# Edits to an antibody Fv against a barstar domain-containing protein

Target, a barstar (barnase inhibitor) domain-containing protein: MTELRVDLRGRRIETMKDFWDALDEPCGLPGWFGRNLDAWSDTIDTRGISEVIDSHDTLVIHVDARGLFAGNGWEARLLAETFDGDVNRLCVHPVA

Starting Fv, with heavy (HC) and light (LC) chains each numbered sequentially: VH: EVQLVESGGGLVQPGGSLRLSCAASGFTLEDNLMNWVRQAPGKGLEWVGQIASLDGQITTHYAESVKGRFTISRDDSKNSLYLQMNSLKTEDTAVYYCARLHPTNDDPRAYWGQGTTVTVSS VL: DIVMTQTPLSLSVTPGQPASISCKSSQSIVFQTEYTLLNWVLQKPGQSPQRLIYELSIRDSGVPDRFSGSGSGTDFTLKISRVEAEDVGVYYCMQDLRLVTFGQGTKLEIK

Predicted structure:
Amino acid sequence: MTELRVDLRGRRIETMKDFWDALDEPCGLPGWFGRNLDAWSDTIDTRGISEVIDSHDTLVIHVDARGLFAGNGWEARLLAETFDGDVNRLCVHPVA
Amino acid sequence: EVQLVESGGGLVQPGGSLRLSCAASGFTLEDNLMNWVRQAPGKGLEWVGQIASLDGQITTHYAESVKGRFTISRDDSKNSLYLQMNSLKTEDTAVYYCARLHPTNDDPRAYWGQGTTVTVSS
Amino acid sequence: DIVMTQTPLSLSVTPGQPASISCKSSQSIVFQTEYTLLNWVLQKPGQSPQRLIYELSIRDSGVPDRFSGSGSGTDFTLKISRVEAEDVGVYYCMQDLRLVTFGQGTKLEIK
Repeated sequence: MTELRVDLRGRRIETMKDFWDALDEPCGLPGWFGRNLDAWSDTIDTRGISEVIDSHDTLVIHVDARGLFAGNGWEARLLAETFDGDVNRLCVHPVA
Repeated sequence: EVQLVESGGGLVQPGGSLRLSCAASGFTLEDNLMNWVRQAPGKGLEWVGQIASLDGQITTHYAESVKGRFTISRDDSKNSLYLQMNSLKTEDTAVYYCARLHPTNDDPRAYWGQGTTVTVSS
Repeated sequence: DIVMTQTPLSLSVTPGQPASISCKSSQSIVFQTEYTLLNWVLQKPGQSPQRLIYELSIRDSGVPDRFSGSGSGTDFTLKISRVEAEDVGVYYCMQDLRLVTFGQGTKLEIK
């Protein structure tokens, strides 16, 4: 079992644009990646889009509970729904 | 001051169509996840569907009871929300509310319109 | 779908006495281990719904402190410590974790 660990803690992620920008390199996203939740679901669930993601059995992304993830706003909730919590996980960490 | 004002309700026969509007002021619909909620006479509140724009893309969801018959849309230039209702049934008779039910990180408040009445009857 | 089940469906209370309304969800409504996305909504006679409590226990601005929300697991409670005439109406619990679902409503009346 191999895990792709993408640790974004310490990054300033205020918007969905910032989130996509932070994922480009660590997730090996192609230049034509759609930068939307449907495209993201296709990439992590259906697969066949990122060689980096597809070369791992599981994906986990770590973020701080700040900016986009500071509370329970609807954007963060819709993003979190794309993760199944098993194969693909989003971990939101309290900040000190 | 925030306001949500629904309009477009009326009497329509089964199988007919009707388009409801919701004009928003005091906040931007584009930045929010918006809902339609209905209430049949003497009954409780029932969620109908929702619309949001996330990173420039529209996403919609519908209650099973209306899926395929109702369509939610938005005109951001008019700051207005719409509910297109097709193939109406008598059980669609209700007061229809547009509502902001979900917080943003900056604003936890909920907003409801006054409602508009749809009557589906022979 | 997450089903919300309220009890009782009707409640008649002498002014000044406490009232309690229960709500049960068919599954967890907790977001990110921290946020219980349980809301209480009041519809007074002839009015649009208005939210009283969000995130389990947080009162909206202007809501009297005689209203309190609490819960554990999938069981939630709205309490009114001393019912007043202005409290009459229908109370709904509502979850907003996965889409939106409402309980059946509890009609509160004054004896």

All structures and binding effects described here came from computation, not from measurement.

## HC H102->I

Summary for HC H102->I: a large predicted improvement. In CDR-H3, histidine had only grazed target W74 and R77, whereas isoleucine packed against both, although LC L37 lost contact with target N72. A branched hydrophobic side chain probably suited the indole ring and the aliphatic stem of the arginine better than a polar imidazole. This mutant became the working design.

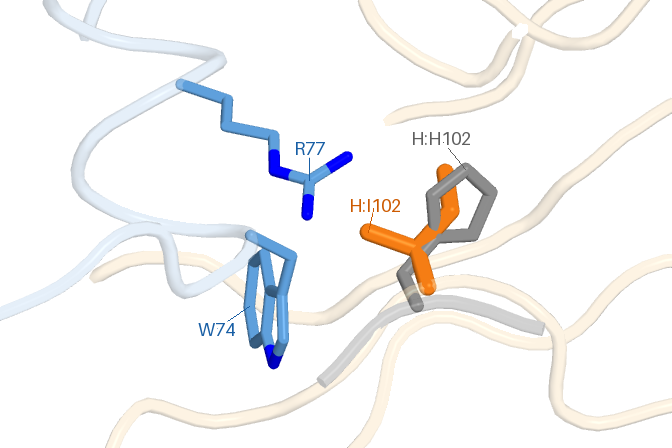
HC H102->I is shown with the old side chain in gray, the new one in orange, and target W74 and R77 in blue. In every panel, a dashed line is a polar contact in that particular model; some don't hold up in repeat predictions, and the text doesn't count them.

## HC L33->V

HC L33->V in the binder was predicted to weaken binding greatly. The CDR-H1 leucine had rested against target W74, and with valine the complex could not be modelled reliably. Valine is shorter and branches closer to the backbone, so it may have failed to reach the ring. Leucine was retained.

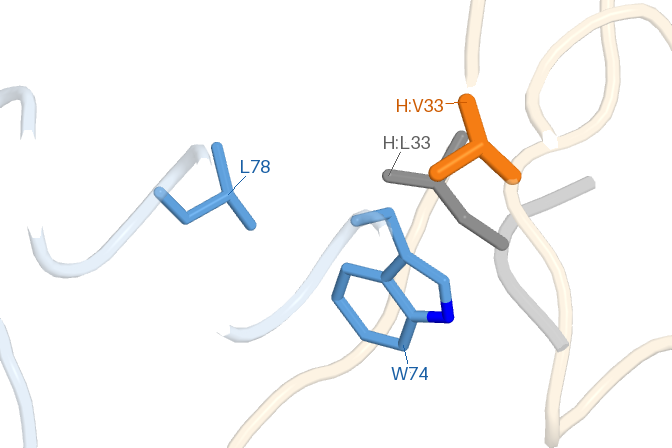
HC L33->V is shown with target W74 and L78.

## HC Q57->N and LC D96->Y

HC Q57->N with LC D96->Y made predicted binding much weaker. HC Q57 in CDR-H2 had hydrogen-bonded to target N36, and LC D96 in CDR-L3 had formed a salt bridge with target R77. The mutant had no dependable binding geometry. The shortened amide, the bulky ring or both could have been responsible, and neither edit was kept.

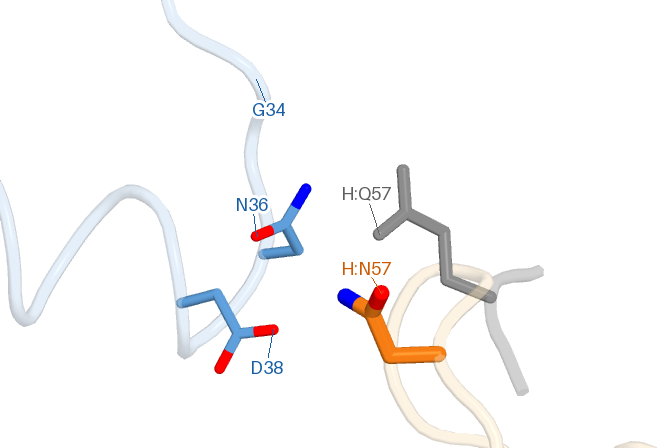
HC Q57->N is shown with target G34, N36 and D38.

## HC L33->W

The computed outcome of HC L33->W was a large loss of binding. Replacing the leucine that lay against target W74 again left the Fv without a credible placement. Since both smaller and larger hydrophobic residues fared badly, this site appeared to depend on shape as well as hydrophobicity. The edit was discarded.

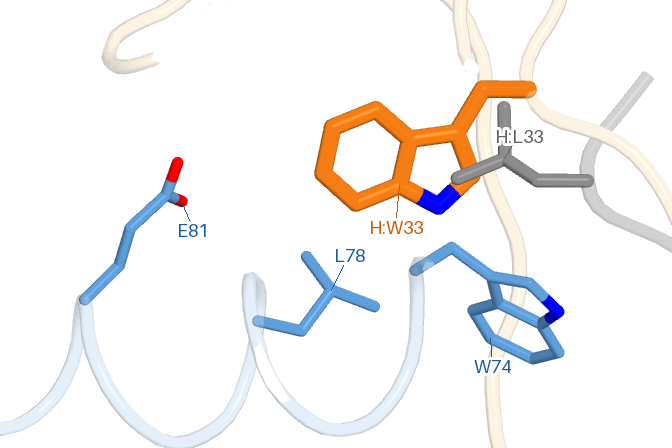
HC L33->W is shown with target W74, L78 and E81.

## HC D55->W and LC Y35->Q

Summary for HC D55->W with LC Y35->Q: a large predicted setback. HC D55 in CDR-H2 had touched target M16, while LC Y35 in CDR-L1 had covered target G71 and N72. No reliable complex emerged, and the cost of adding a ring at one site could not be separated from that of removing one at the other. Both edits were dropped.

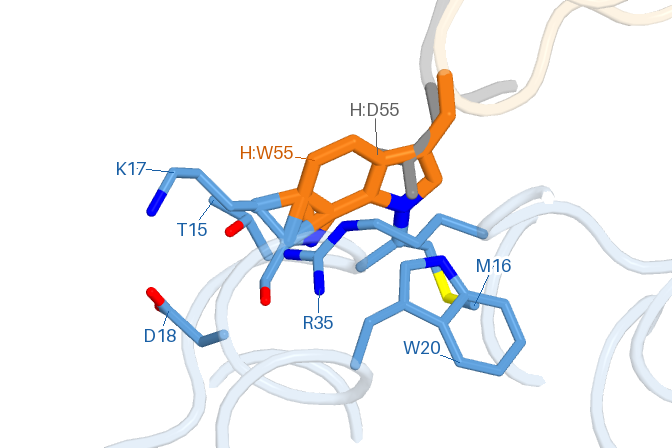
HC D55->W is shown with target residues including M16, W20 and R35.

## LC Y35->L

LC Y35->L in the binder sharply weakened predicted binding. Without the tyrosine over target G71 and N72, the orientation of the Fv became uncertain. Glycine leaves the loop backbone exposed, and a flat aromatic ring plausibly lay on it better than a branched leucine could. Tyrosine stayed.

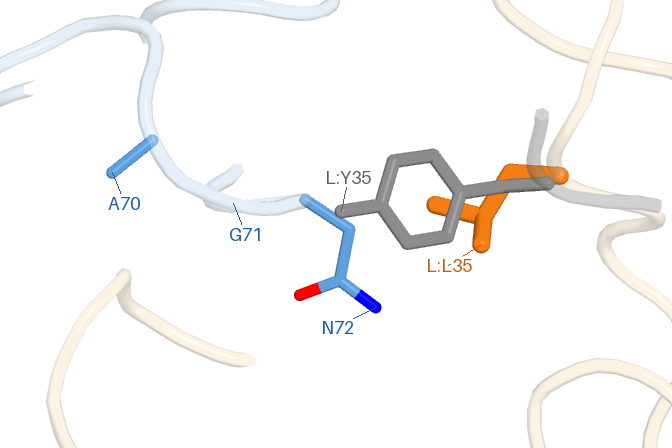
LC Y35->L is shown with target A70, G71 and N72.

## LC D96->G and LC L97->Q

LC D96->G with LC L97->Q made little difference to modelled binding. Glycine gave up the salt bridge to target R77 but preserved the backbone hydrogen bond to it. Its CDR-L3 neighbour made only marginal contact as either leucine or glutamine, and LC L37 regained target N72. The salt bridge thus seemed dispensable here, unless the other changes compensated. The working design was unchanged.

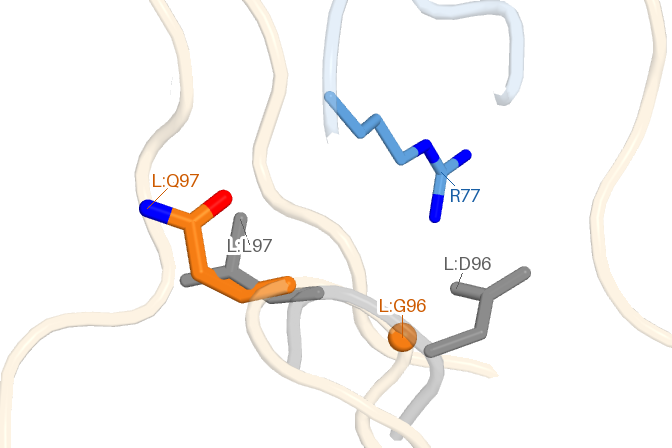
LC D96->G and LC L97->Q are shown with target R77.

## HC T104->M and LC Q32->F

The predicted outcome of HC T104->M with LC Q32->F was a large loss of binding. In CDR-H3, methionine skimmed target G73 and W74, as threonine had. In CDR-L1, phenylalanine kept the glutamine's contact with target V92 and added F69, A76 and L90. Elsewhere, HC L54 gained target L78, but HC N105 lost its hydrogen bond to the target G67 backbone. The broader packing offered no clear explanation for so poor a result, and neither edit was kept.

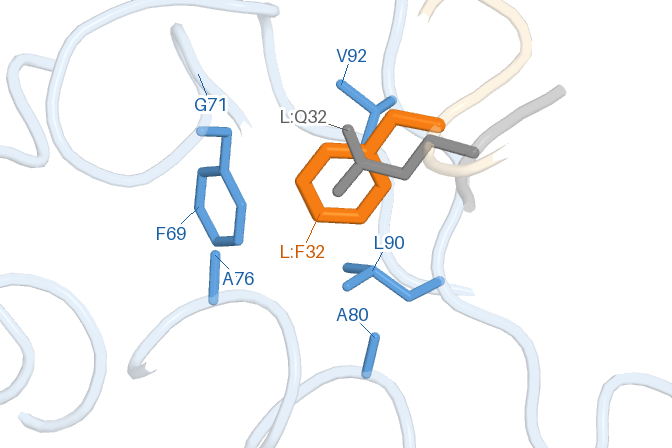
LC Q32->F is shown with target residues including F69, A76, L90 and V92.

## LC D96->Q

Summary for LC D96->Q: a predicted setback. The backbone hydrogen bond to target R77 survived, but neutral packing replaced the salt bridge, and HC N105 lost its bond to target G67. Because glycine had been tolerated alongside LC L97->Q, lost charge was probably not the whole cause; the longer side chain may have shifted the interface. Aspartate was retained.

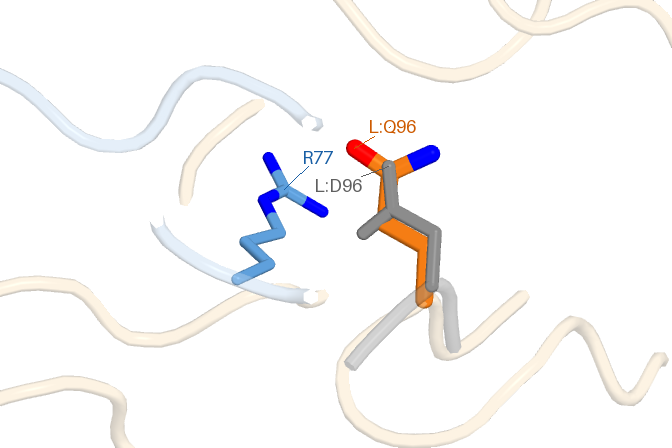
LC D96->Q is shown with target R77.

## LC F31->Q

LC F31->Q in the binder was computed to weaken binding greatly. The CDR-L1 phenylalanine had spanned target N72, A76, R77 and A80, of which glutamine reached only R77. LC Q32 also left target V92, and LC E55 lost its hydrogen bond to target N72. The alanine-bearing helix face probably needed a nonpolar partner. The edit was rejected.

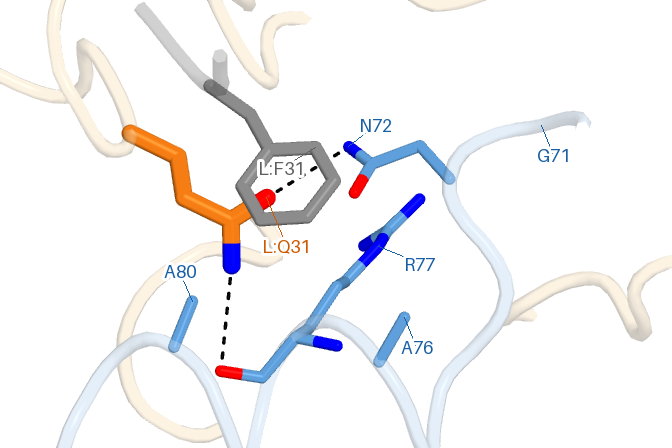
LC F31->Q is shown with target G71, N72, A76, R77 and A80.

## HC N105->Q

HC N105->Q made predicted binding weaker. The CDR-H3 asparagine had hydrogen-bonded to the backbone of target G67, L68 and G73, whereas glutamine bonded only to G67. The extra methylene probably carried the same amide group out of register with this loop. The working design was left as it was.

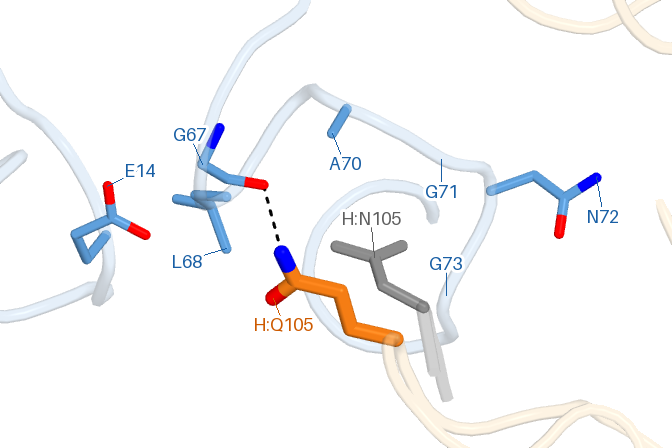
HC N105->Q is shown with target residues including G67, L68 and G73.

## HC A52->Y and HC T104->D

The modelled outcome of HC A52->Y with HC T104->D was a gain in binding. In CDR-H2, alanine had touched only target W74, while tyrosine also reached L78. The new aspartate, like threonine, stayed at the fringe of target G73 and W74, and HC D55 gained packing against target R35 and N36. Fuller coverage of the hydrophobic helix face was a plausible cause, although neither edit was tested alone. Both entered the working design.

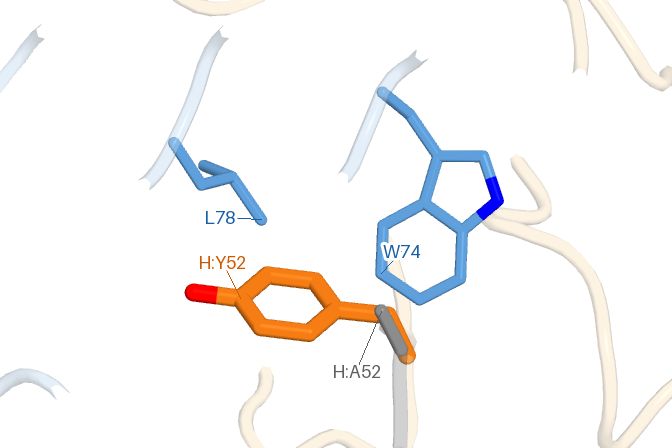
HC A52->Y is shown with target W74 and L78.

## HC D55->Q

Summary for HC D55->Q: a large setback in predicted binding. Glutamine kept the hydrogen bond to target W20, but lay against target M16 and K17 instead of W20, R35 and N36. That bond alone was evidently insufficient. Aspartate's shorter reach, or its negative charge near target R35, may have suited the site better, and it was retained.

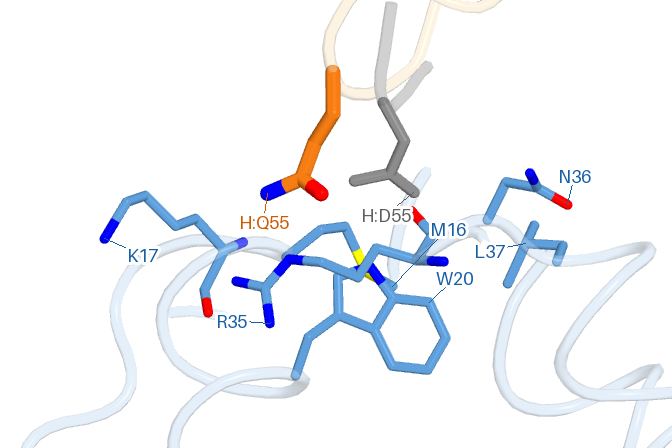
HC D55->Q is shown with target M16, K17, W20, R35, N36 and L37.

## HC N105->K and LC F31->L

HC N105->K and LC F31->L together strengthened predicted binding. Lysine exchanged the asparagine's hydrogen bonds to the target L68 and G73 backbone for packing along G67 and L68. Leucine kept target R77 and A80, left N72 and A76, and reached E81. Beside it, LC Q32 moved from target V92 to F83 and G85 and bonded to the L90 backbone, while HC D55 lost target R35 and HC Q57 lost target N36.

Leucine may have preserved nonpolar cover of the helix while letting CDR-L1 resettle, but the gain could be assigned only to the pair. Both edits were carried forward.

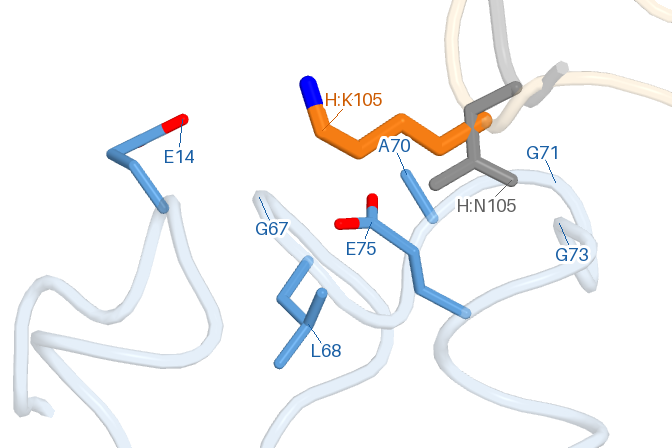
HC N105->K is shown with target residues including G67, L68, G73 and E75.

## HC Y52->V and HC P103->R

HC Y52->V with HC P103->R made computed binding weaker. Valine held target W74 but fell short of L78. In CDR-H3, arginine kept the main-chain hydrogen bond with target W74 and traded the proline's contact with R77 for packing and a hydrogen bond at G71. HC Q57 regained target N36, and LC L97 lost target E81. Reduced helix coverage or the loss of proline's rigidity may have outweighed the additions. Neither edit was adopted.

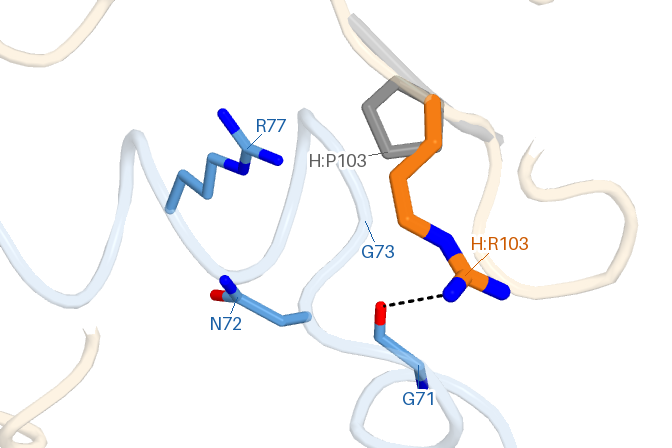
HC P103->R is shown with target G71, N72, G73 and R77.

## HC K105->N and LC Q32->R

The predicted outcome of HC K105->N with LC Q32->R was a loss of binding. The restored asparagine bonded to the target G67 backbone and touched L68. Arginine abandoned the glutamine's bond to target L90 and settled on A80, E81, F83 and D84, with new hydrogen bonds to E81 and F83. LC D96 regained its backbone bond to target R77, but LC E55 lost its salt bridge there, HC L54 left target M16, and HC D104 approached the like-charged target E75. These last changes may have contributed, and both edits were dropped.

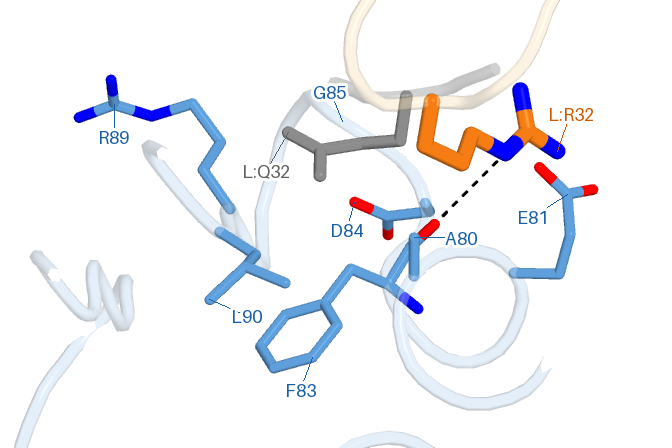
LC Q32->R is shown with target residues including A80, E81, F83, D84 and L90.

## LC L31->F and LC Q32->N

Summary for LC L31->F with LC Q32->N: a neutral change in predicted binding. Phenylalanine recovered target N72 at the expense of E81, and asparagine touched target V92 instead of the patch around F83 and L90. Among other shifts, HC K105 gained a salt bridge with target E75, HC D104 neared that same acid, and LC E55 lost its bridge to target R77. Gains and losses apparently balanced, and the working design stood.

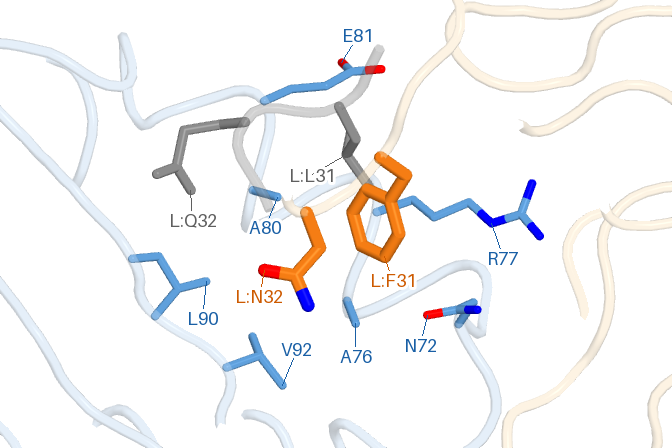
LC L31->F and LC Q32->N are shown with target residues including N72, R77, A80, E81, L90 and V92.

## HC D31->Q and LC L37->D

HC D31->Q and LC L37->D left modelled binding essentially as it was. The CDR-H1 position bonded to target W74 through its backbone, which glutamine did too. In CDR-L1, aspartate kept the leucine's packing on target R77 and added a salt bridge to it and a hydrogen bond to target N72. The HC also gained contacts with target R35, N36 and E75. The contacts did not explain the lack of benefit, though desolvating a carboxylate may have offset them. Neither edit was kept.

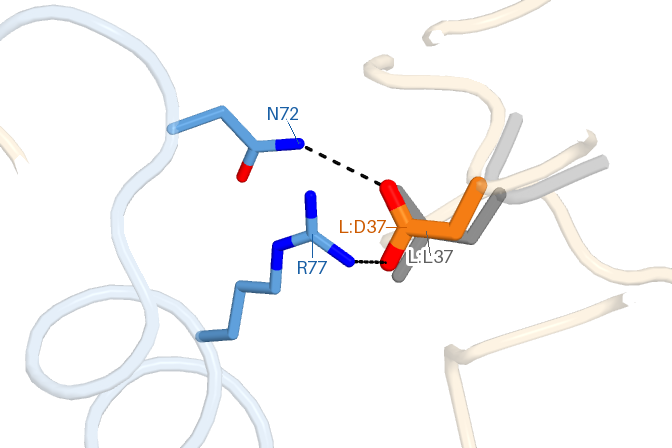
LC L37->D is shown with target N72 and R77.

## Final design and predicted preferences of the target

The best design overall carried HC A52->Y, H102->I, T104->D and N105->K with LC F31->L, and was predicted to bind far better than the starting Fv.

Final sequence: VH: EVQLVESGGGLVQPGGSLRLSCAASGFTLEDNLMNWVRQAPGKGLEWVGQIYSLDGQITTHYAESVKGRFTISRDDSKNSLYLQMNSLKTEDTAVYYCARLIPDKDDPRAYWGQGTTVTVSS VL: DIVMTQTPLSLSVTPGQPASISCKSSQSIVLQTEYTLLNWVLQKPGQSPQRLIYELSIRDSGVPDRFSGSGSGTDFTLKISRVEAEDVGVYYCMQDLRLVTFGQGTKLEIK

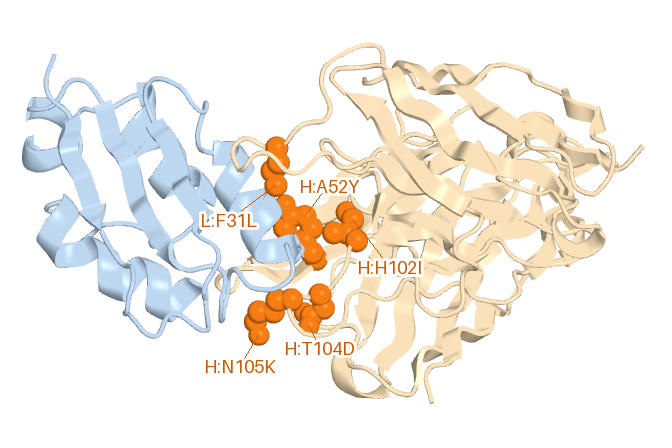
The final complex is shown with the target in pale blue, the binder in pale orange, and side chains that differ from the start as orange spheres.

The predictions favored close-fitting, largely nonpolar cover of the target helix bearing W74, R77, L78 and A80. HC L33, Y52, L54 and I102 surrounded target W74, while HC D31 and P103 held it through backbone hydrogen bonds. Isoleucine at HC 102 was the only gain traced to a single edit. LC 31 called for a hydrophobic residue, leucine or phenylalanine, and LC 35 did best with tyrosine against target N72.

Around this core, the predictions favored aspartate at HC 55 beside target W20, and a neutral amide at LC 32 near target L90 or V92. Lysine or asparagine served at HC 105 along the target G67 loop. LC E55 and D96 paired with target R77, and LC R98 with target E81, although an extra salt bridge to R77 brought no evident benefit.

The predictions argued against resizing HC L33, making LC 31 polar, removing the ring of LC Y35, or lengthening HC 55, HC 105 or LC 96 to glutamine. Bulky residues at LC 32 were also disfavored, though only in paired edits. Overall, side-chain fit appeared to matter more to predicted binding than added contacts did.